Researcher: The target is a Roadblock/LAMTOR2 domain-containing protein from Agaricomycetes.

Target sequence: MTDTAPARSSFVPPNSSSTNNAPTSADISPELTQTLSMLSTHRSVLGYILLAHPMHSTGVSIIRSSGVVFDGDSGKKYAGMIAKIIETVREGVEEIGEEDEVKFMRIRTKRHEIMISPDDKYLLAVLHDPSS

Starting minibinder: NELERLLSRLPRLRARAREEEERGGGEDAEETEEEILQLLFEIVFMLAVQEAAERRRRRRRRRRR

Predicted starting complex, target first:
């Protein structure tokens, strides 16, 4: 039984006035929430994005994101770009390496570095500034 | 068990980073901070995958009821 005490809700967010608002990304555990918070507050991290990208799905959806870089339309553009990149790399690795799999990749650009880890259904990407 | 091993490394690295900052920081502190970032990334990914799988199992149970 892991019931938290009810919140003293003078701090209730604006979404509480809508009866149709079903929170989707708020269903993650406290452990994951805490670790994501530690990740997003790391001094070099600009943001993260967690994607649902099943191998047999034609689409990608954003489960959770943090950082201005990933808000709104920018987040959608990054999700699409990352999905294209990882699928291309995954196809190449699988053909070369006798059913090998991509576990982690790091892309350093002129301005940033993107860390990406995929599995069968999910993908985590973190954008960070490695400091120059 | 691998998650537990990763989680146990995090406090040690954070304490090490703090000590290195107190000694003037520099190259060692930057290396330790990069190790912390990599470790946080790995922990988050393992947790996210485990929880997504658990969420799918709970949806199956609810549909049976």
């Amino acid at each position: 039984m892991t019931d938290t005490a009810p919140a003293r809700s003078s701090f209730v967010p604006p979404n509480s006035s809508s009866t149709n608002n079903a929170p989707t990304s708020a269903d993650i555990s406290p452990e994951l929430t805490q670790t994501l918070s530690m990740l997003s507050t790391h001094r070099s991290v600009l943001g993260y994005i967690l994607l649902a990208h099943p191998m047999h799905s034609t689409g990608v959806s954003i489960i959770r994101s943090s950082g201005v870089v990933f808000d709104g339309d920018s987040g959608k553009k990054y999700a699409g770009m990352i999905a294209k990149i990882i699928e291309t790399v995954r196809e190449g690795v699988e053909e070369i390496g006798e059913e090998d799999e991509v576990k982690f990749m790091r892309i350093r650009t002129k301005r940033h570095e993107i860390m990406i880890s995929p599995d069968d259904k999910y993908l985590l990407a973190v954008l960070h500034d490695p400091s120059s | 068990n691998e998650l537990e091993r990763l989680l146990s490394r995090l406090p040690r690295l954070r304490a090490r980073a703090r000590e290195e900052e107190e000694r003037g920081g520099g190259e060692d502190a930057e290396e330790t901070e990069e190790e912390i970032l990599q470790l946080l990334f790995e922990i988050v990914f393992m947790l996210a995958v485990q929880e997504a799988a658990e969420r799918r199992r709970r949806r199956r149970r609810r549909r049976r009821r």

Modeller: Every structure and every gain, loss or tie discussed here is a computational estimate, not a measurement.

Researcher: What does E33R do in the binder's second helix?

Modeller: Predicted binding is stronger, so this becomes the running best. Arg33 keeps the backbone hydrogen bond to target His42 and trades a further hydrogen bond for packing against it, though it brings like charge near target Arg43. Binder Ile36 also reaches His42, and binder Arg55 forms a salt bridge with target Asp27. These gains may outweigh the repulsion.

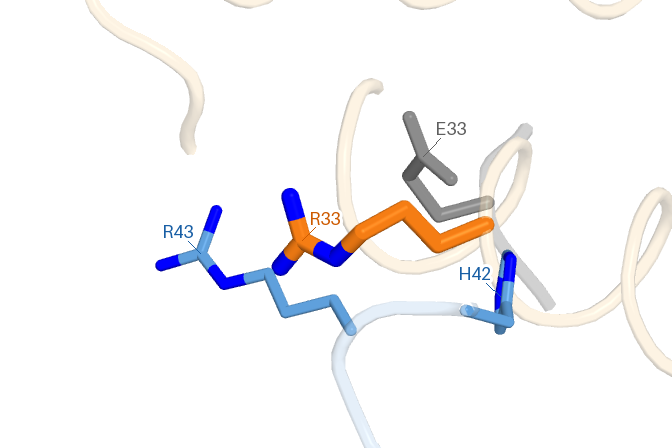
E33R beside target His42 and Arg43, with the old side chain gray, the new one orange and target residues blue. Dashes in these pictures mark polar contacts in a single prediction; only those that persist from model to model count as bonds in the text.

Researcher: And E21R, in the first helix?

Modeller: It underperforms badly in silico and is dropped. Glu21 forms a salt bridge with target Arg43, so the reversal probably turns attraction into repulsion.

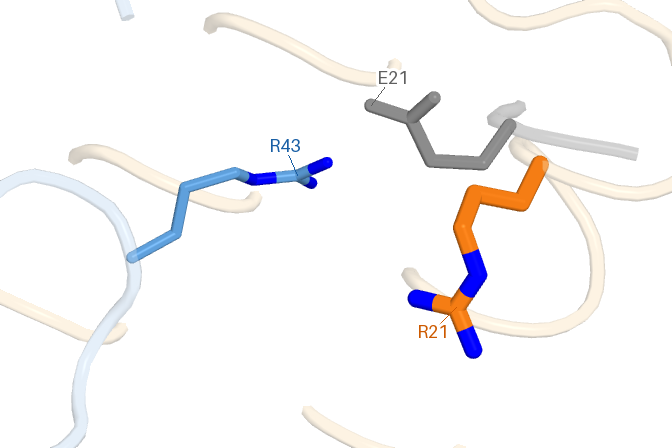
E21R beside target Arg43.

Researcher: What about L40D+V44N+L47V+R55E, along the second helix?

Modeller: Predicted binding is much weaker, with no reliable pose. Leu40 and Val44 normally cover a largely nonpolar stretch of target helix, where polar groups may be costly to bury. Glu55 would also face the like charge of target Asp27. No single mutation can be blamed.

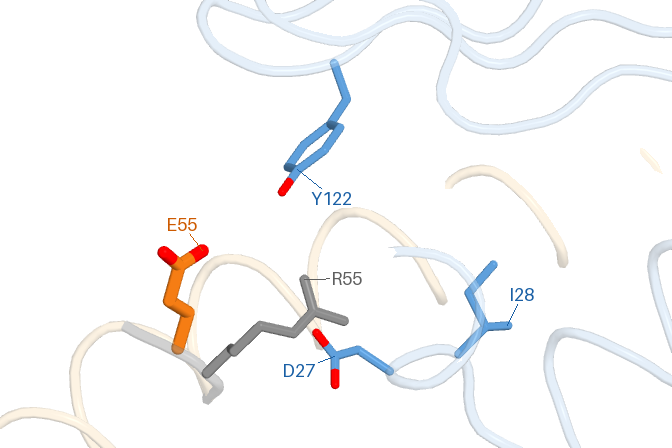
R55E laid onto the earlier pose, with target Asp27, Ile28 and Tyr122.

Researcher: How does I36V+L37Q+L47E+R55I fare?

Modeller: The predicted effect is strongly negative, and the binder's placement is uncertain. In the running best, Leu37 lies against target His42, Val45, Met115 and His128. Making it polar could hurt, as could losing Arg55's salt bridge.

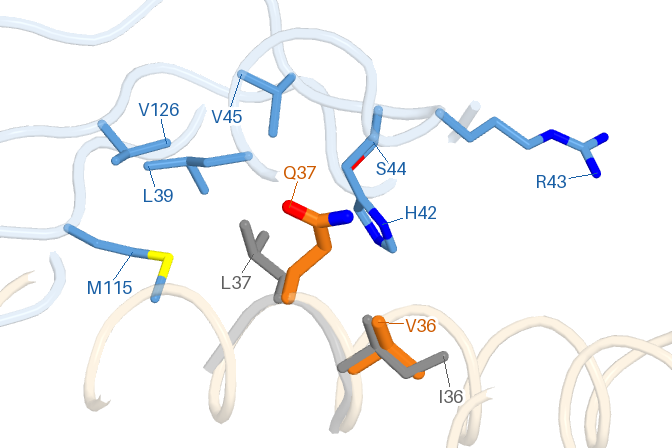
L37Q and I36V laid onto the earlier pose, near target His42, Val45 and Met115.

Researcher: What comes of R14Q+R33N+Q38E+V44A, spanning both helices?

Modeller: Predicted binding is about the same, and the running best stays. Glu38 gains a salt bridge with target Arg106, while Gln14, Asn33 and Ala44 all pack less and Arg55's bridge disappears. Gains and losses may cancel.

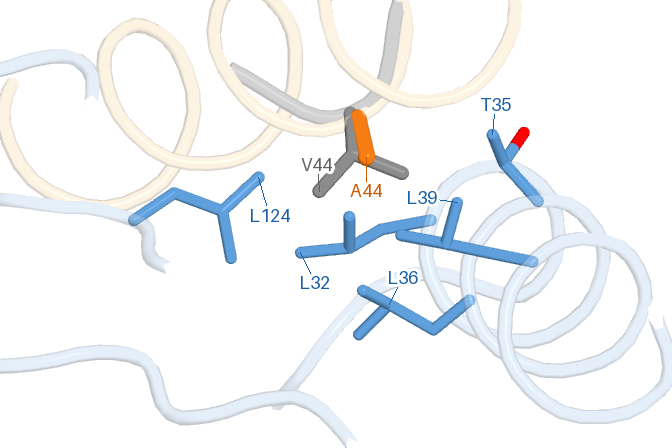
V44A among target Leu32, Thr35, Leu36, Leu39 and Leu124.

Researcher: And L47Q+Q50R+E51D+A53R, further down the second helix?

Modeller: This variant outperforms the running best in silico, and all four mutations carry forward. Gln47 still packs against target Glu31 and Leu32 and adds a hydrogen bond to Thr35. Arg50, at a previously unengaged position, pairs with Glu31. The shorter Asp51 packs less but keeps its hydrogen bonds to target Ser29, and Arg53 makes no lasting contact. This end of the site seems to suit polar partners, though the credit cannot be divided.

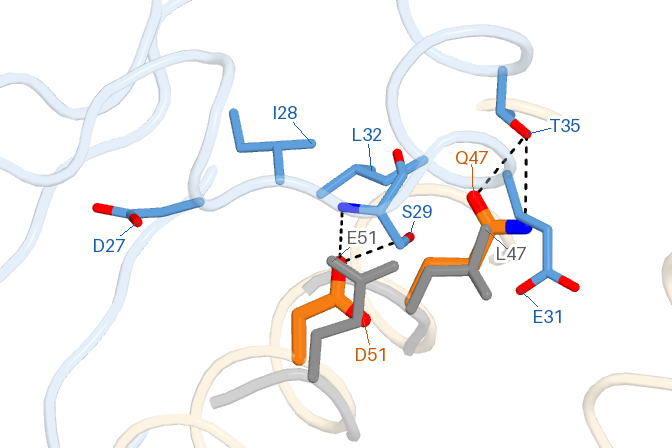
E51D and L47Q near target Ser29, Glu31, Leu32 and Thr35.

Researcher: What happens with L10R+E21Q+I36V+L40F?

Modeller: It falls far behind in silico, without a dependable pose. Leu10 and Leu40 both rest on target Met38 in the running best. Adding charge and bulk there while removing Glu21's salt bridge gives several possible causes.

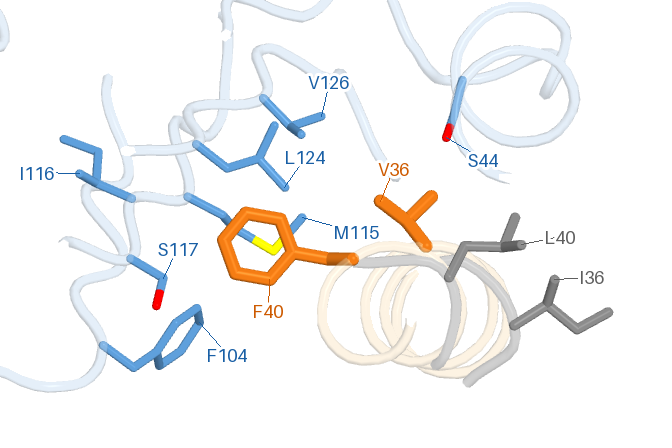
L40F and I36V, with target residues including Phe104, Met115 and Leu124.

Researcher: And L40Y alone?

Modeller: Predicted binding is much weaker. Tyr40 still touches target Met38 and Leu39 but loses His42. Binder Leu10 and Arg14 come away from Met38, and Ile36 from His42, suggesting that the ring crowds out its neighbours.

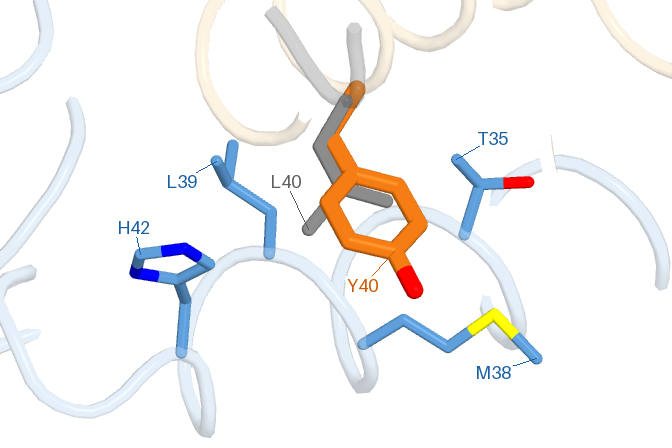
L40Y near target Thr35, Met38, Leu39 and His42.

Researcher: What does L37Q do by itself?

Modeller: The predicted effect is severely negative, and no trustworthy pose emerges. Leucine fits against target His42, Met115 and His128, where an amide would presumably shed water without adequate compensation. This mutation could suffice to explain the earlier combination containing it.

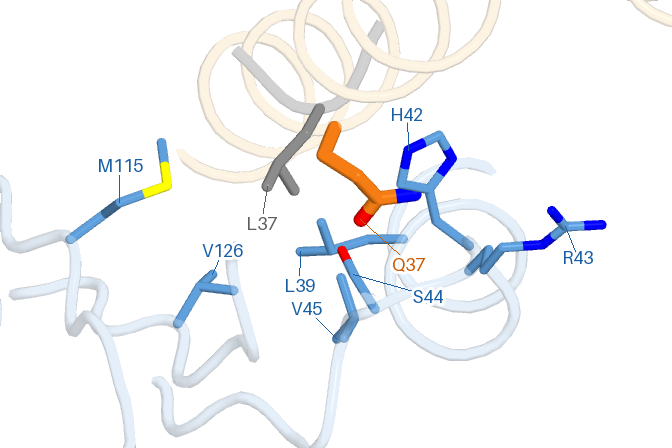
L37Q laid onto the earlier pose, near target His42, Val45 and Met115.

Researcher: How about Q47E?

Modeller: It underperforms in silico, so Gln47 stays. Glutamate keeps the same packing and the hydrogen bond to target Thr35, but its negative charge beside target Glu31 is a likely cost. Binder Leu40 also loses touch with target His42.

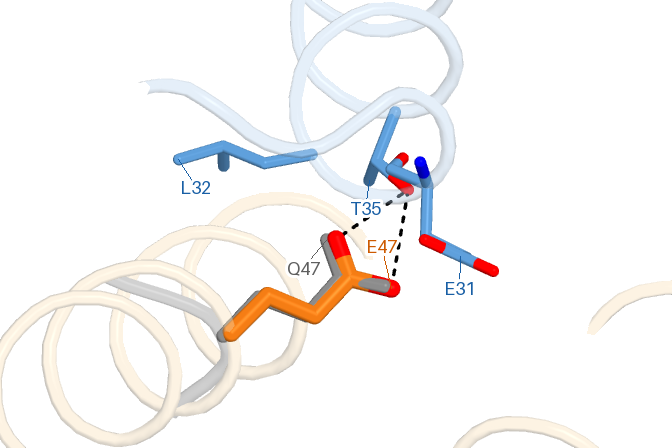
Q47E beside target Glu31, Leu32 and Thr35.

Researcher: What about E30G+F45K+R50Q+R65Q?

Modeller: The predicted effect is neutral, and nothing is kept. Phe45 lies across target Ser117, Pro118, Asp119 and Leu124, whereas Lys45 holds only Ser117, adding a hydrogen bond. Gln50 gives up the salt bridge to target Glu31, and positions 30 and 65 make no regular contact. Neither the ring nor that bridge appears essential.

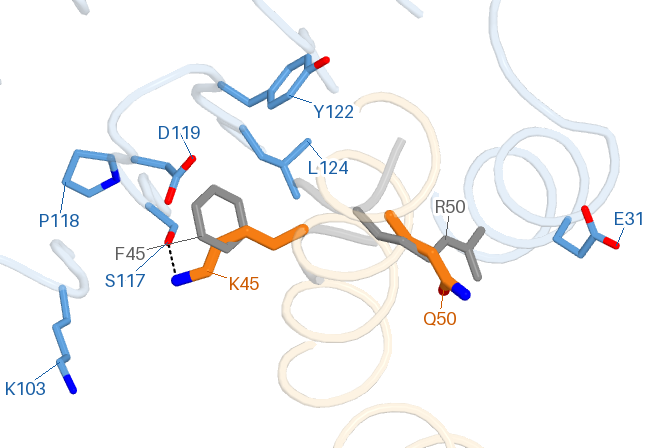
F45K and R50Q, with target residues including Glu31, Ser117 and Pro118.

Researcher: And V44A on its own, in the middle of the second helix?

Modeller: Predicted binding is stronger, making this the running best. Valine touches target Leu32, Thr35, Leu36 and Leu124, while alanine touches only Thr35, so the contacts do not explain the gain. Alanine favors helices more than valine does and may ease a tight fit. Other mutations could have masked that benefit in the earlier neutral variant.

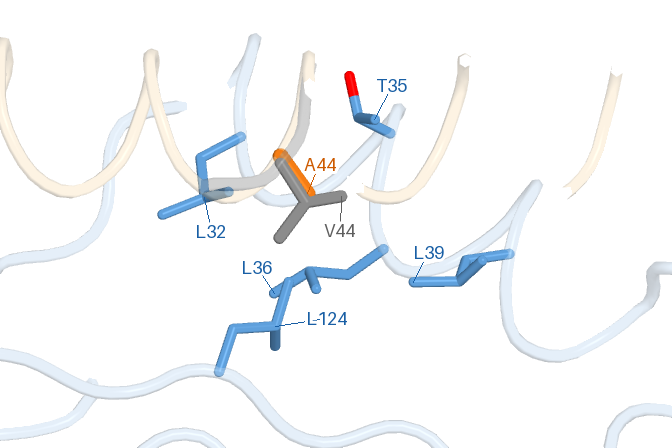
V44A facing target Leu32, Thr35, Leu36, Leu39 and Leu124.

Researcher: What does E34R do in the same helix?

Modeller: The predicted effect is negative, so Glu34 remains. It only grazes target Arg106 and His128, but its charge may complement Arg106 at a distance. Arg34 finds no stable partner, and binder Ile36 loses target His42.

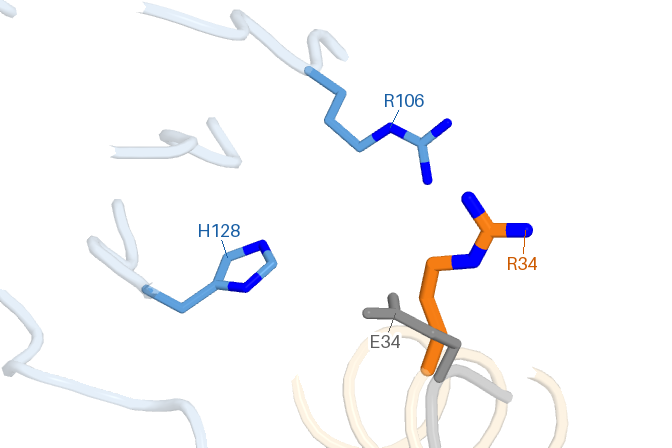
E34R near target Arg106 and His128.

Researcher: And L37E+Q38I+F41E+V49E?

Modeller: Predicted binding is far weaker, and the pose is unreliable. Phe41 normally nestles against the target's strands and adjoining loop, including Phe104, Met115, Leu124 and Val126. Charges at 37 and 41 would probably be costly to bury, and Ile38 cannot keep glutamine's hydrogen bond to target Arg106.

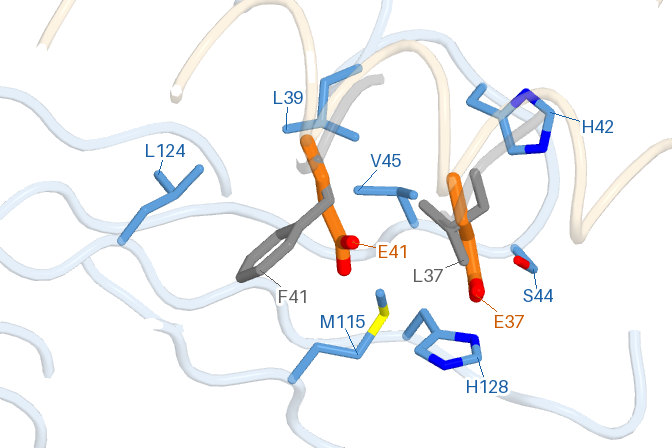
F41E and L37E laid onto the earlier pose, near target Leu39, His42, Met115 and Leu124.

Researcher: How does L37K+F41Y+I43V+A48S do?

Modeller: It underperforms by a wide margin in silico, and the binder sits differently. Lys37 leaves the His42 patch for a salt bridge with target Asp119. Tyr41 hydrogen-bonds to target Ser117 and Leu124, Ser48 reaches target Glu113 and His128, and Val43 loses target Thr35. The new polar bonds apparently cannot make up for the original fit.

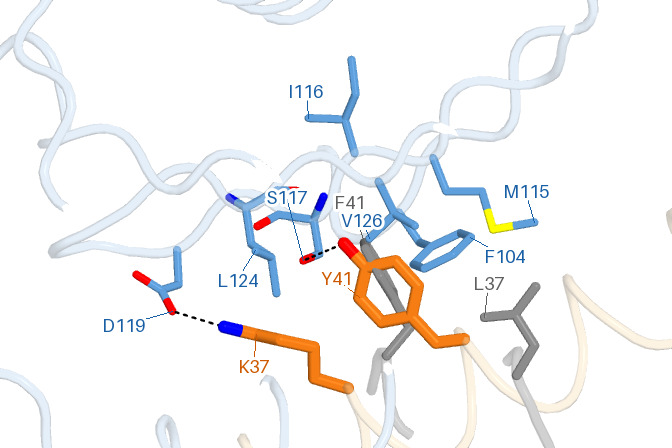
F41Y and L37K near target Phe104, Met115, Ser117 and Asp119.

Researcher: What about R63P, near the binder's C-terminus?

Modeller: Predicted binding is essentially unchanged, and it is not kept. Neither residue engages the target, and a helix-breaking proline probably matters little so near the end.

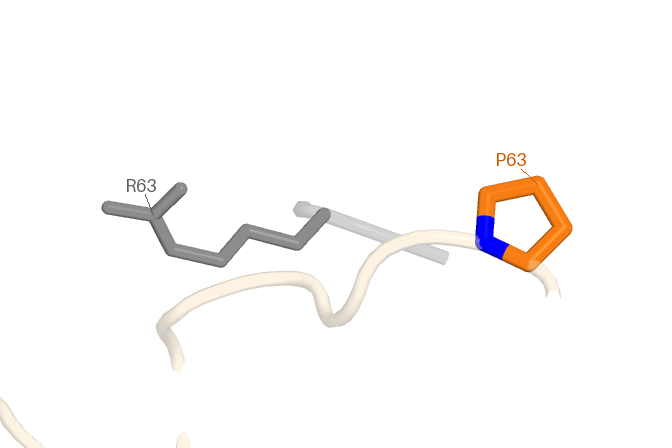
R63P with the old binder laid onto the new pose and no target residue close enough to draw.

Researcher: And R61G, nearby?

Modeller: It ties in silico, so the running best stands. This position also has no persistent target contact before or after.

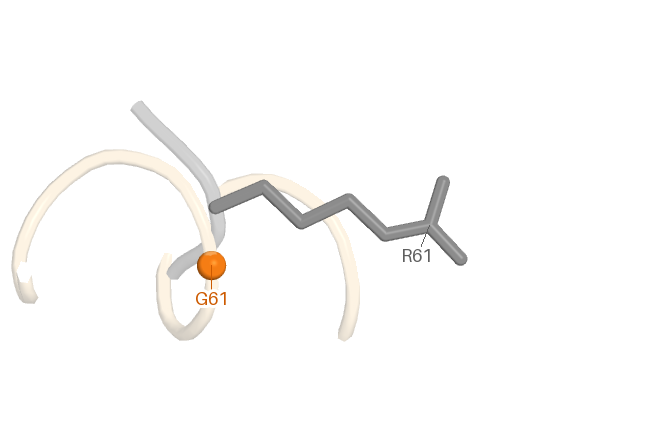
R61G, with no target residue close enough to draw.

Researcher: What does F45A do?

Modeller: The predicted effect is neutral, and Phe45 stays. Alanine merely brushes target Ser117 and Leu124, while binder Arg59 gains a hydrogen bond to target Asn21. As with the lysine variant, the ring seems dispensable despite its broad contact.

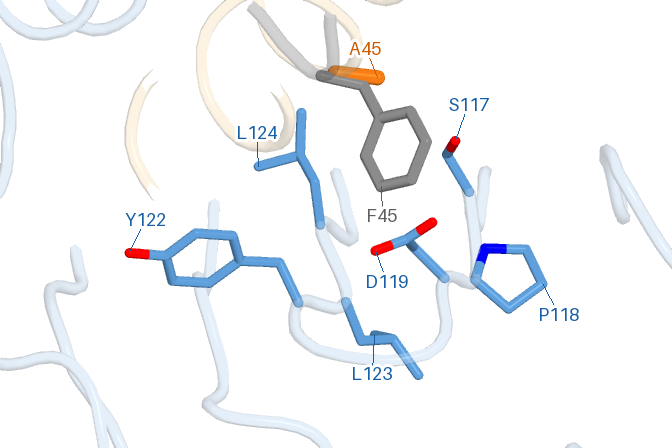
F45A near target Ser117, Pro118, Asp119 and Leu124.

Researcher: And R33L+F45S+Q47K+R55T?

Modeller: Predicted binding is much weaker. Leu33 keeps the backbone bond to target His42 but stops packing against Arg43. Lys47 loses target Glu31 while retaining Leu32 and Thr35, and Thr55 leaves target Asp27. Ser45 keeps only a hydrogen bond to target Ser117. Since position 45 tolerates other changes, the remaining mutations or their combination are likelier causes.

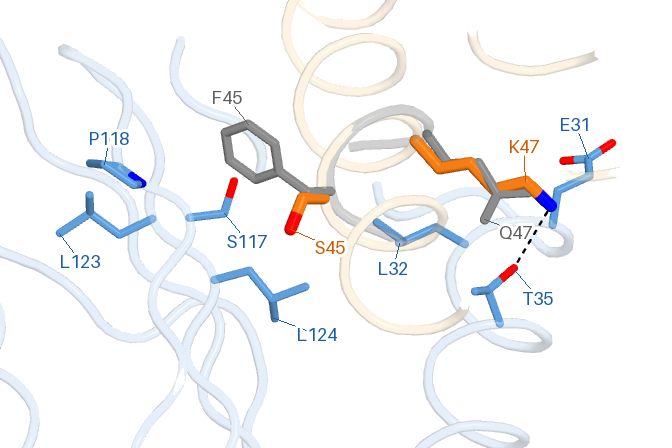
F45S and Q47K near target Glu31, Leu32, Thr35 and Ser117.

Researcher: Which design is best overall?

Modeller: The one carrying E33R+V44A+L47Q+Q50R+E51D+A53R. It far outperforms the start in silico, with a confidently modelled interface.

Its sequence is: NELERLLSRLPRLRARAREEEERGGGEDAEETREEILQLLFEIAFMQAVRDARERRRRRRRRRRR

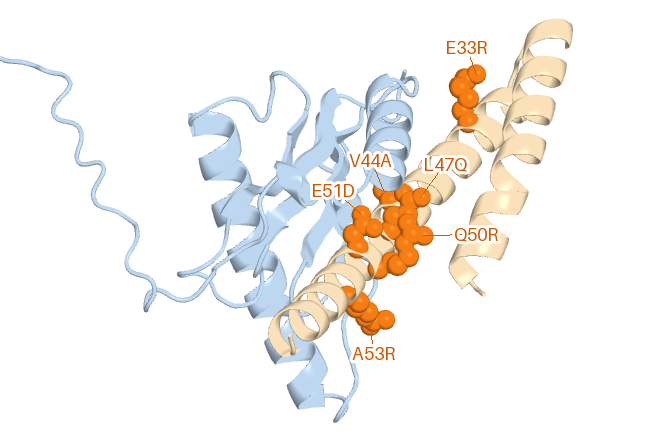
The final complex, with the target pale blue, the binder pale orange and side chains that differ from the start as orange spheres.

Researcher: So what does this target want from a binder?

Modeller: The predictions favor a helix with a nonpolar centre: Leu37 against target His42 and Met115, Leu40 against target Met38 and Leu39, and Phe41 on the strands, although Phe41 only changes alongside other mutations. Small alanine is preferred to valine at 44.

Around that centre, they favor binder Glu21 and Glu34 near the target's arginines, arginine over glutamate at 33, and the polar set including Gln47 and Asp51 facing target Thr35 and Ser29. Positions 45, 61 and 63 look tolerant.

They disfavor polar or charged residues at 37, aromatic bulk at 40, arginine at 21 or 34, and negative charge at 47 beside target Glu31.